# Side-chain substitutions in a nanobody directed at a DUF4258 protein

The target is a DUF4258 domain-containing protein from Actinomycetota, possibly a single domain of it: MVFVLERIHARHPELRAEDVAHAWEHAIVSAARSDARPFEYLAVGYDARGRLIEMVGRANENGDWVIWHAFTPPTPKARRELGLE

The starting binder is a nanobody: QVQLAESGGGLVQAGGSLRLSCAASGRTSGLEVMGWFRQAPGKERDFVAGINLITGGTYYADSVKGRFTITRDNYKNTLYLQMDSLKPEDTAVYYCKGEIVTRGPMRAEIVWGQGTLVTVSS

The two are predicted to dock like this:
């Protein structure tokens, strides 16, 4: 299960929870972060509308994903972290 | 299936040292992140230290920075926590955590060890 925090839509009205969940499940690239809190993952994926979305999340104790950051298009920092540039 | 087994806990006086080990077995090739957590009686399980197994990057809780060191050995299957300058506040059951992530779709498998007790007497 992918849980998308409501603050994402509050900050970015163009990003709905289903858009972010779809992009997470279909991530084209992801990596565990090195310079952030441990067990956090950065990912980039397409939503069903074809937007490329950067996302940050972690797995909870049930193995479900919790996503608290999403932004489109991916930032240069996220692209460098994932090796997309 | 990955199994984690902690060892190295025990009773030590304040100011002393211990080294905890976490042996990983099974399908370990997918492990990307490992770490140590601890749980004192009546408290939630708190993060202590973590390591990104791909990059080698480490991260520590503020309460242990400068006193604890997380490492892994060259054989890639054992995680260590060197605990120096121990305080009674470090008394807890210490747990090793591992996380396997597969992609297409994104899936996480979380693995915990059974815990090893560390008691620091004053």
């Amino acid at each position: 299960m992918v849980f998308v925090l409501e603050r994402i839509h509050a900050r970015h009205p163009e990003l709905r929870a289903e858009d972010v969940a779809h992009a997470w499940e279909h991530a084209i690239v992801s990596a565990a972060r090195s310079d952030a809190r441990p067990f956090e993952y950065l990912a980039v994926g397409y939503d069903a509308r074809g937007r490329l979305i950067e996302m940050v999340g972690r797995a909870n104790e049930n193995g479900d994903w919790v996503i608290w950051h999403a932004f489109t298009p991916p930032t240069p920092k996220a692209r460098r972290e994932l090796g997309l540039e | 299936q990955v199994q984690l087994a902690e060892s190295g806990g025990g009773l030590v006086q304040a100011g002393g040292s211990l080294r905890l080990s976490c042996a990983a077995s099974g399908r370990t090739s997918g492990l990307e992140v490992m770490g140590w957590f601890r749980q004192a009686p009546g408290k939630e399980r708190d993060f202590v230290a973590g390591i990104n197994l791909i990059t080698g990057g480490t991260y520590y809780a503020d309460s242990v920075k400068g006193r604890f060191t997380i490492t892994r050995d060259n054989y890639k299957n054992t995680l260590y926590l060197q605990m120096d300058s121990l305080k009674p506040e470090d008394t807890a059951v210490y747990y090793c955590k591992g996380e396997i992530v597969t992609r297409g779709p994104m899936r996480a498998e979380i693995v915990w060890g059974q815990g090893t007790l560390v008691t620091v007497s004053s």

The site centres on the target's Ser30–Tyr41 stretch, which runs from a strand through an exposed loop, and includes its Trp24, Ala59–Glu61 and Trp65. All structures and outcomes here are predictions from a structural model and have not been verified by measurement. Numbering is sequential along each chain and follows no antibody scheme. Substitutions are always in the binder, and each design is compared with the current lead, initially the starting nanobody.

## 1. Tyr59Trp + Ile110Tyr

Tyr59 in CDR2 rests against target Arg37 and Pro38, and Ile110 in CDR3 against target Ala59 and Glu61. Introducing both substitutions is predicted to lower binding sharply. No reliable complex emerges, so neither can be singled out, and the lead stands.

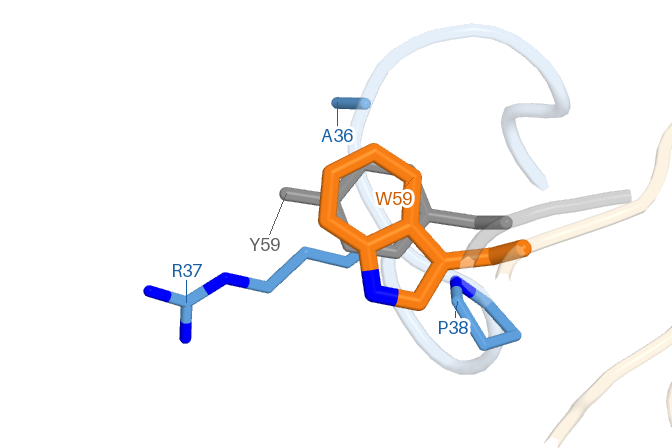
Tyr59Trp beside target Ala36, Arg37 and Pro38, with the old side chain gray, the new one orange and target residues blue. The close-ups each come from a single predicted structure, whose polar contacts are dashed; the text counts only contacts that most of the models share.

## 2. Ile110Tyr

The isoleucine facing target Ala59 and Glu61 now changes alone. Should this substitution be adopted, the target is expected to be held much more weakly. The tyrosine adds packing and a backbone hydrogen bond at target Asn60, while binder Thr55 loses its bond to target Ser34. These contacts hardly explain so large a decline.

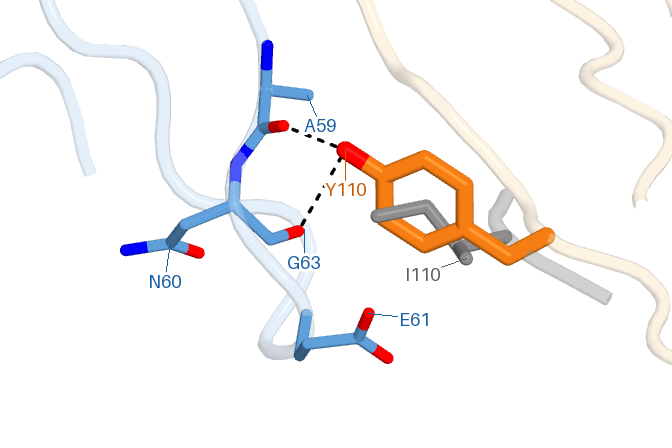
Ile110Tyr with target Ala59, Asn60, Glu61 and Gly63.

## 3. Thr55Asp

Thr55 in CDR2 both touches and hydrogen-bonds to target Ser34. For the Thr55Asp variant, the modelled interface binds no differently. Aspartate keeps the bond without the packing, so either polar group apparently serves. The lead is unchanged.

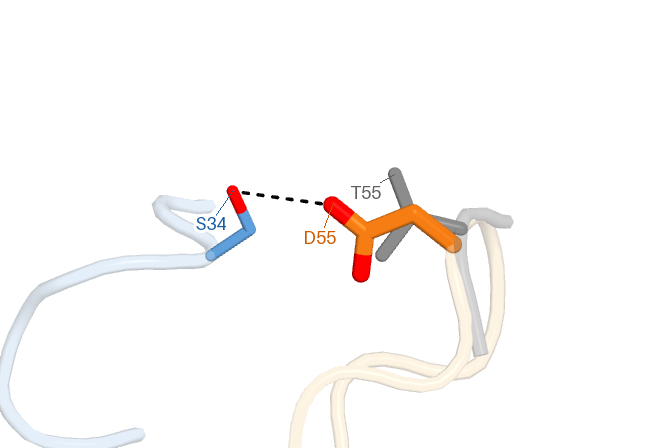
Thr55Asp with target Ser34.

## 4. Gly35Trp

Gly35 in CDR1 only grazes target Phe39. Introducing tryptophan is predicted to lower binding. The indole meets target Pro38 and Phe39, and CDR3 gains polar contacts, but binder Val33, Thr55 and Tyr59 each lose an interaction with the target loop. The added bulk probably displaces these neighbours.

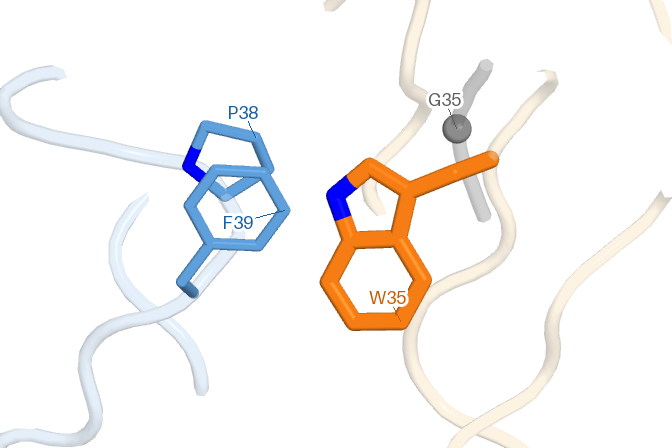
Gly35Trp with target Pro38 and Phe39.

## 5. Ala108Gly

The methyl group of Ala108 in CDR3 lies against target Trp65. With glycine adopted, the computed hold on the target is far weaker. Contact with Trp65 nearly vanishes, and binder Tyr59 trades target Arg37 for Arg33 and Ser34. Glycine likely leaves a gap and loosens CDR3.

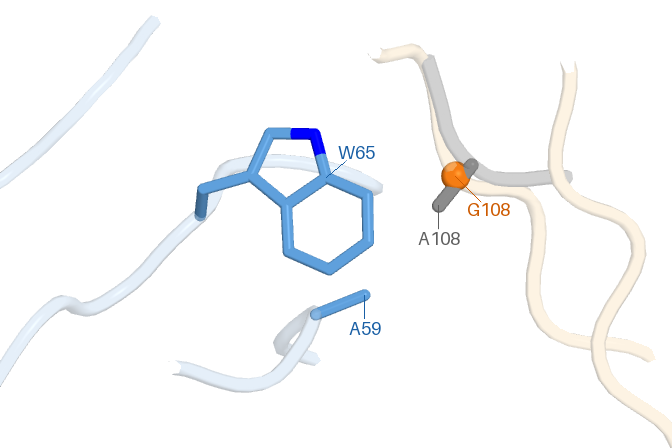
Ala108Gly with target Ala59 and Trp65.

## 6. Arg107Met

Arg107 in CDR3 makes only marginal contact with target Trp65. For the Arg107Met variant, the interface is predicted to bind far worse, with no dependable placement of the binder. So slight a contact cannot account for this, although the lost charge may matter.

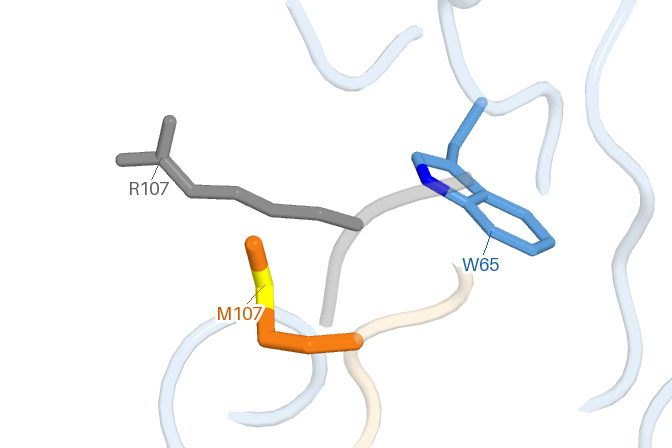
Arg107Met with target Trp65.

## 7. Glu99Ile

Glu99 in CDR3 sits against target Phe39 and Tyr41, hydrogen-bonding to the latter. Introducing isoleucine is predicted to raise binding, and this design becomes the current lead. Ile99 still contacts both rings, binder Glu32 takes over the bond to Tyr41, and binder Lys97 forms a salt bridge with target Glu61. Binder Thr55 loses its bond to target Ser34. A hydrocarbon plausibly suits this aromatic patch better than a carboxylate, which is costly to remove from water.

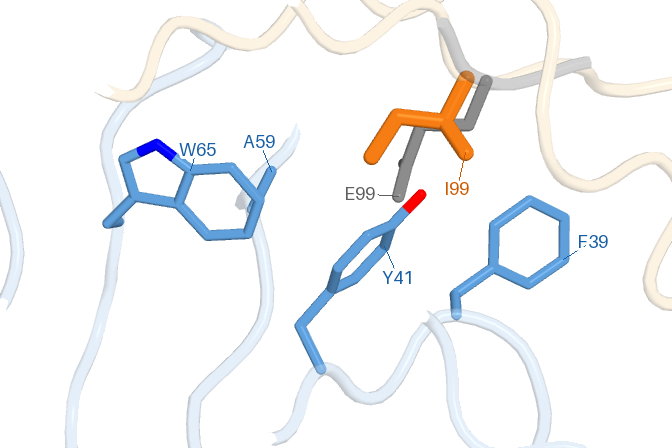
Glu99Ile with target Phe39, Tyr41, Ala59 and Trp65.

## 8. Asn52Asp + Arg107Val

Asn52 in CDR2 hydrogen-bonds to the backbone of target Ala32, while Arg107 skims target Trp65. Should the pair be adopted, the target is expected to be held more weakly. Asp52 loses the bond, perhaps because a carboxylate cannot donate one, and Val107 remains peripheral. Their separate effects are unresolved.

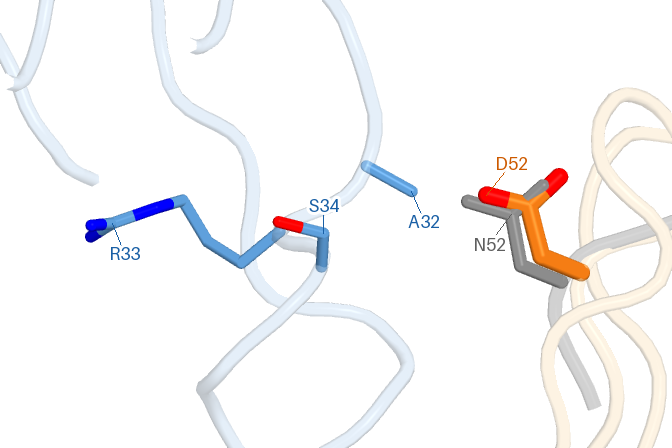
Asn52Asp with target Ala32, Arg33 and Ser34.

## 9. Thr55Asp

In the current lead, Thr55 scarcely reaches target Ser34. For the Thr55Asp variant, predicted binding is about the same. Aspartate restores the hydrogen bond, but an exposed bond competing with water may be worth little. Threonine stays.

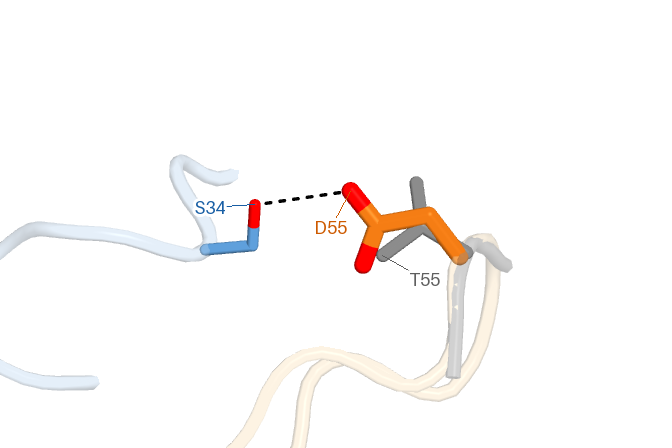
Thr55Asp in the Ile99 background, with target Ser34.

## 10. Ile110Tyr

Ile110 now packs only against target Glu61. Introducing tyrosine here is predicted to raise binding, giving a new lead. The ring spans target Phe39, Ala59, Asn60 and Glu61, and the residue hydrogen-bonds to the Ala59 backbone. Design 2 differs only in having Glu99, which suggests that Ile99 lets the tyrosine settle against Phe39.

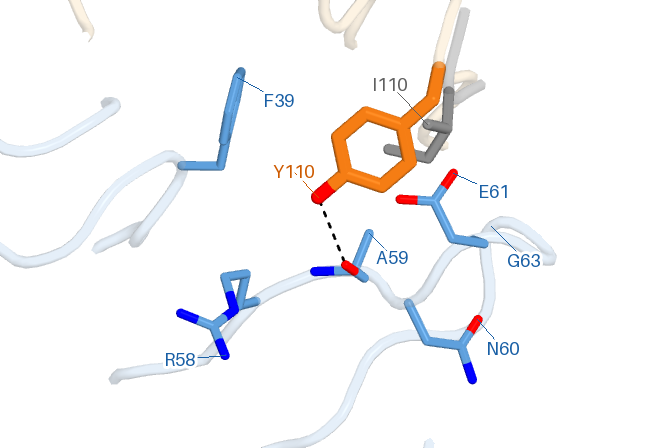
Ile110Tyr with target Phe39 and Arg58–Glu61.

## 11. Glu32Ser + Ala108Pro

Glu32 in CDR1 contacts and hydrogen-bonds to target Tyr41, and Ala108 lies on target Trp65. With both substitutions adopted, the modelled hold is much weaker, and no credible complex forms. Serine may be too short to reach Tyr41, or proline may distort CDR3.

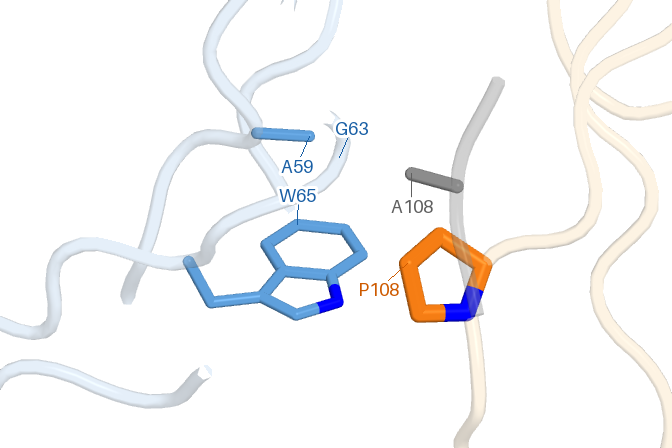
Ala108Pro with target Ala59, Gly63 and Trp65.

## 12. Thr55Asp + Tyr59Trp

Thr55 lies at the fringe of target Ser34, and Tyr59 covers target Ala36–Pro38. For this double variant, the interface is predicted to bind better, and it becomes the lead. Trp59 packs against target Ser34, Arg37 and Pro38 and hydrogen-bonds to the Ser34 and Ala36 backbone. Binder Asp55 and Asn52 both bond to Ser34, although binder Val101 leaves target Trp65. The broad indole and the polar network may together secure the loop, but neither substitution is tested alone on this lead.

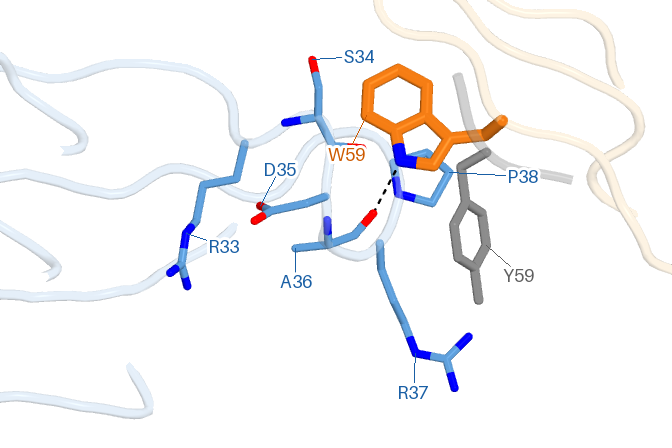
Tyr59Trp with the target loop from Arg33 to Pro38.

## 13. Gly57Glu

Gly57 in CDR2 just brushes target Ser34. Introducing glutamate is predicted to lower binding. It packs against Ser34 without forming a hydrogen bond, and may strain the CDR2 turn or place unwelcome charge near binder Asp55.

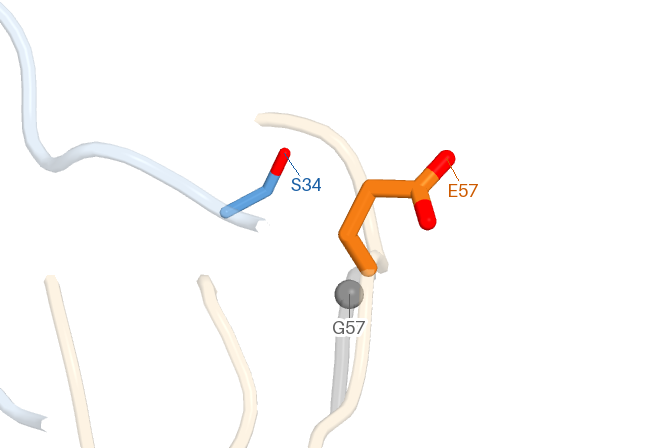
Gly57Glu with target Ser34.

## 14. Ala108Phe

Ala108 still rests on target Trp65. Should phenylalanine be adopted, the target is expected to be held far more weakly. The model finds no convincing complex. Taken with the glycine result, this suggests room for a methyl group and little more.

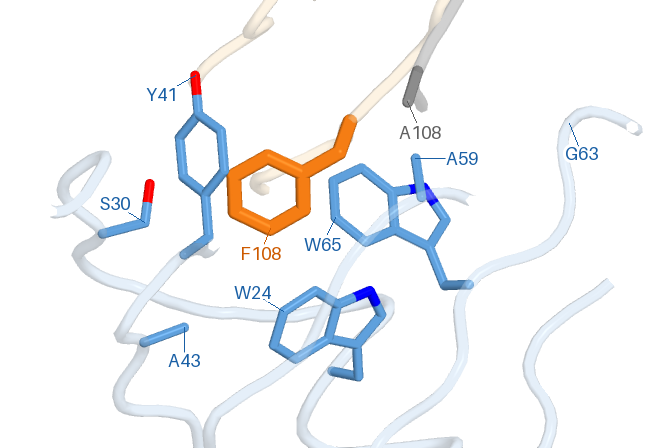
Ala108Phe with target Trp24, Tyr41, Ala59 and Trp65.

## 15. Val33Leu

Val33 in CDR1 touches target Phe39. For the Val33Leu variant, the computed interface binds much worse. Leucine also reaches target Ala32 and Tyr41, but binder Glu32 loses its packing, and binder Asn52 and Trp59 each lose a hydrogen bond. The longer side chain probably crowds an already filled space.

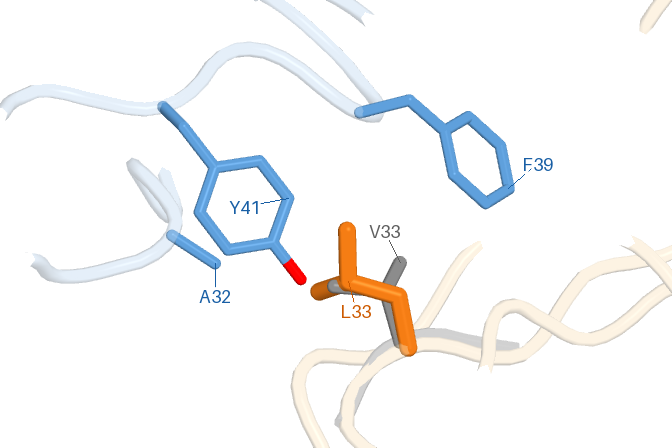
Val33Leu with target Ala32, Phe39 and Tyr41.

## 16. Tyr110Ser

Tyr110 covers target Phe39 and Ala59–Glu61. Introducing serine is predicted to lower binding greatly. It hardly reaches target Asn60 and Glu61, the bond to Ala59 disappears, and binder Glu32, Asn52 and Trp59 also lose contacts. Serine appears too small to fill this surface.

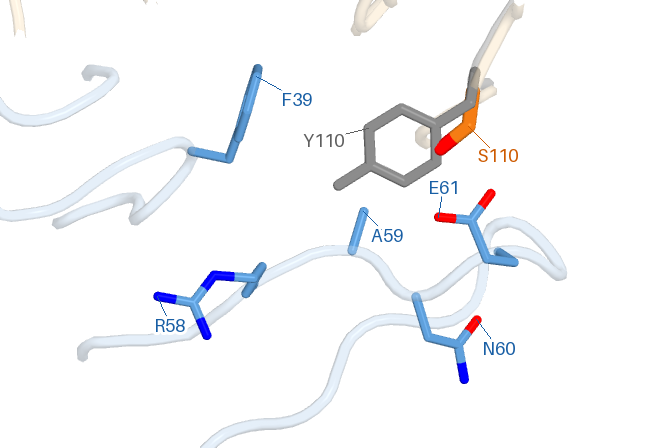
Tyr110Ser with target Phe39 and Arg58–Glu61.

## 17. Trp59Leu + Tyr110Phe

Trp59 hydrogen-bonds to the backbone of target Ser34 and Ala36, and Tyr110 to that of target Ala59. Should both be replaced, the predicted hold on the target is far weaker. Leu59 retains only target Arg37 and Pro38, while Phe110 keeps the tyrosine's packing. All these backbone bonds vanish, a likely cause that cannot be apportioned between the substitutions.

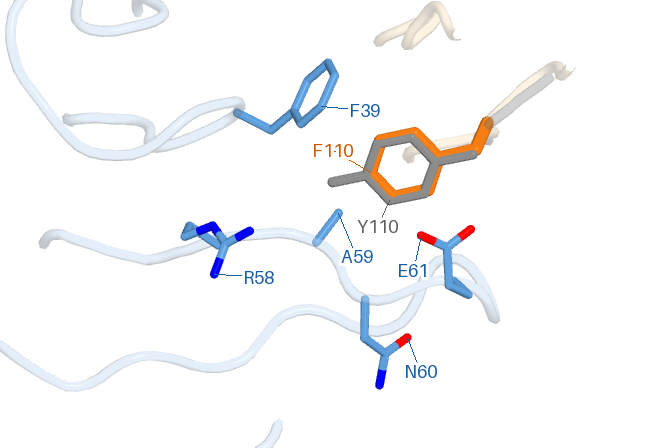
Tyr110Phe with target Phe39 and Arg58–Glu61.

## The resulting interface

The best design overall is design 12, which carries Thr55Asp + Tyr59Trp + Glu99Ile + Ile110Tyr: QVQLAESGGGLVQAGGSLRLSCAASGRTSGLEVMGWFRQAPGKERDFVAGINLIDGGTWYADSVKGRFTITRDNYKNTLYLQMDSLKPEDTAVYYCKGIIVTRGPMRAEYVWGQGTLVTVSS

Its complex is modelled with confidence, and it is predicted to bind far better than the starting nanobody.

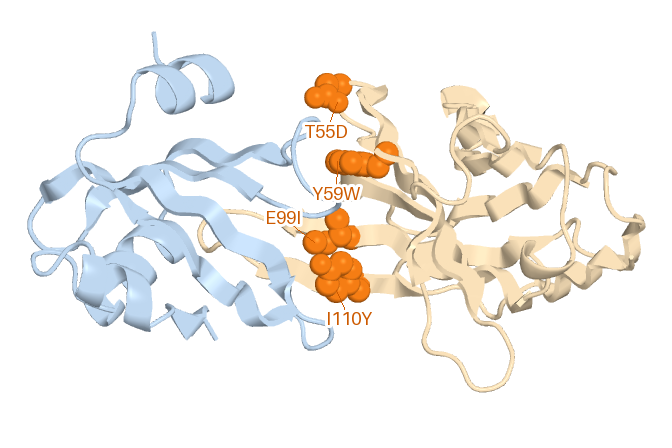
The final complex, with the target pale blue, the binder pale orange and the substituted side chains as orange spheres.

The predictions favor a close-fitting, largely nonpolar surround for target Phe39, supplied by binder Val33, Phe37, Ile99 and Tyr110. Tyrosine at 110 is favored only with Ile99 present. Along the target's Ala32–Pro38 stretch, they favor side chains that can hydrogen-bond: binder Asn52 and Trp59, the latter accompanied by Asp55. Against target Trp65 they favor the small Ala108, with binder Met106 packing alongside.

Polar partners complete the modelled interface. Binder Glu32 bonds to target Tyr41, and binder Lys97 and Arg107 form salt bridges with target Glu61 and Glu25, respectively, which may help explain why arginine is preferred at 107.

The predictions disfavor added bulk at binder positions 33, 35 and 108, glycine at 108, glutamate at 57, serine at 110, and removing the hydrogen-bonding groups at 59 and 110 together. Extra contacts at one position are a poor guide when neighbouring residues lose theirs.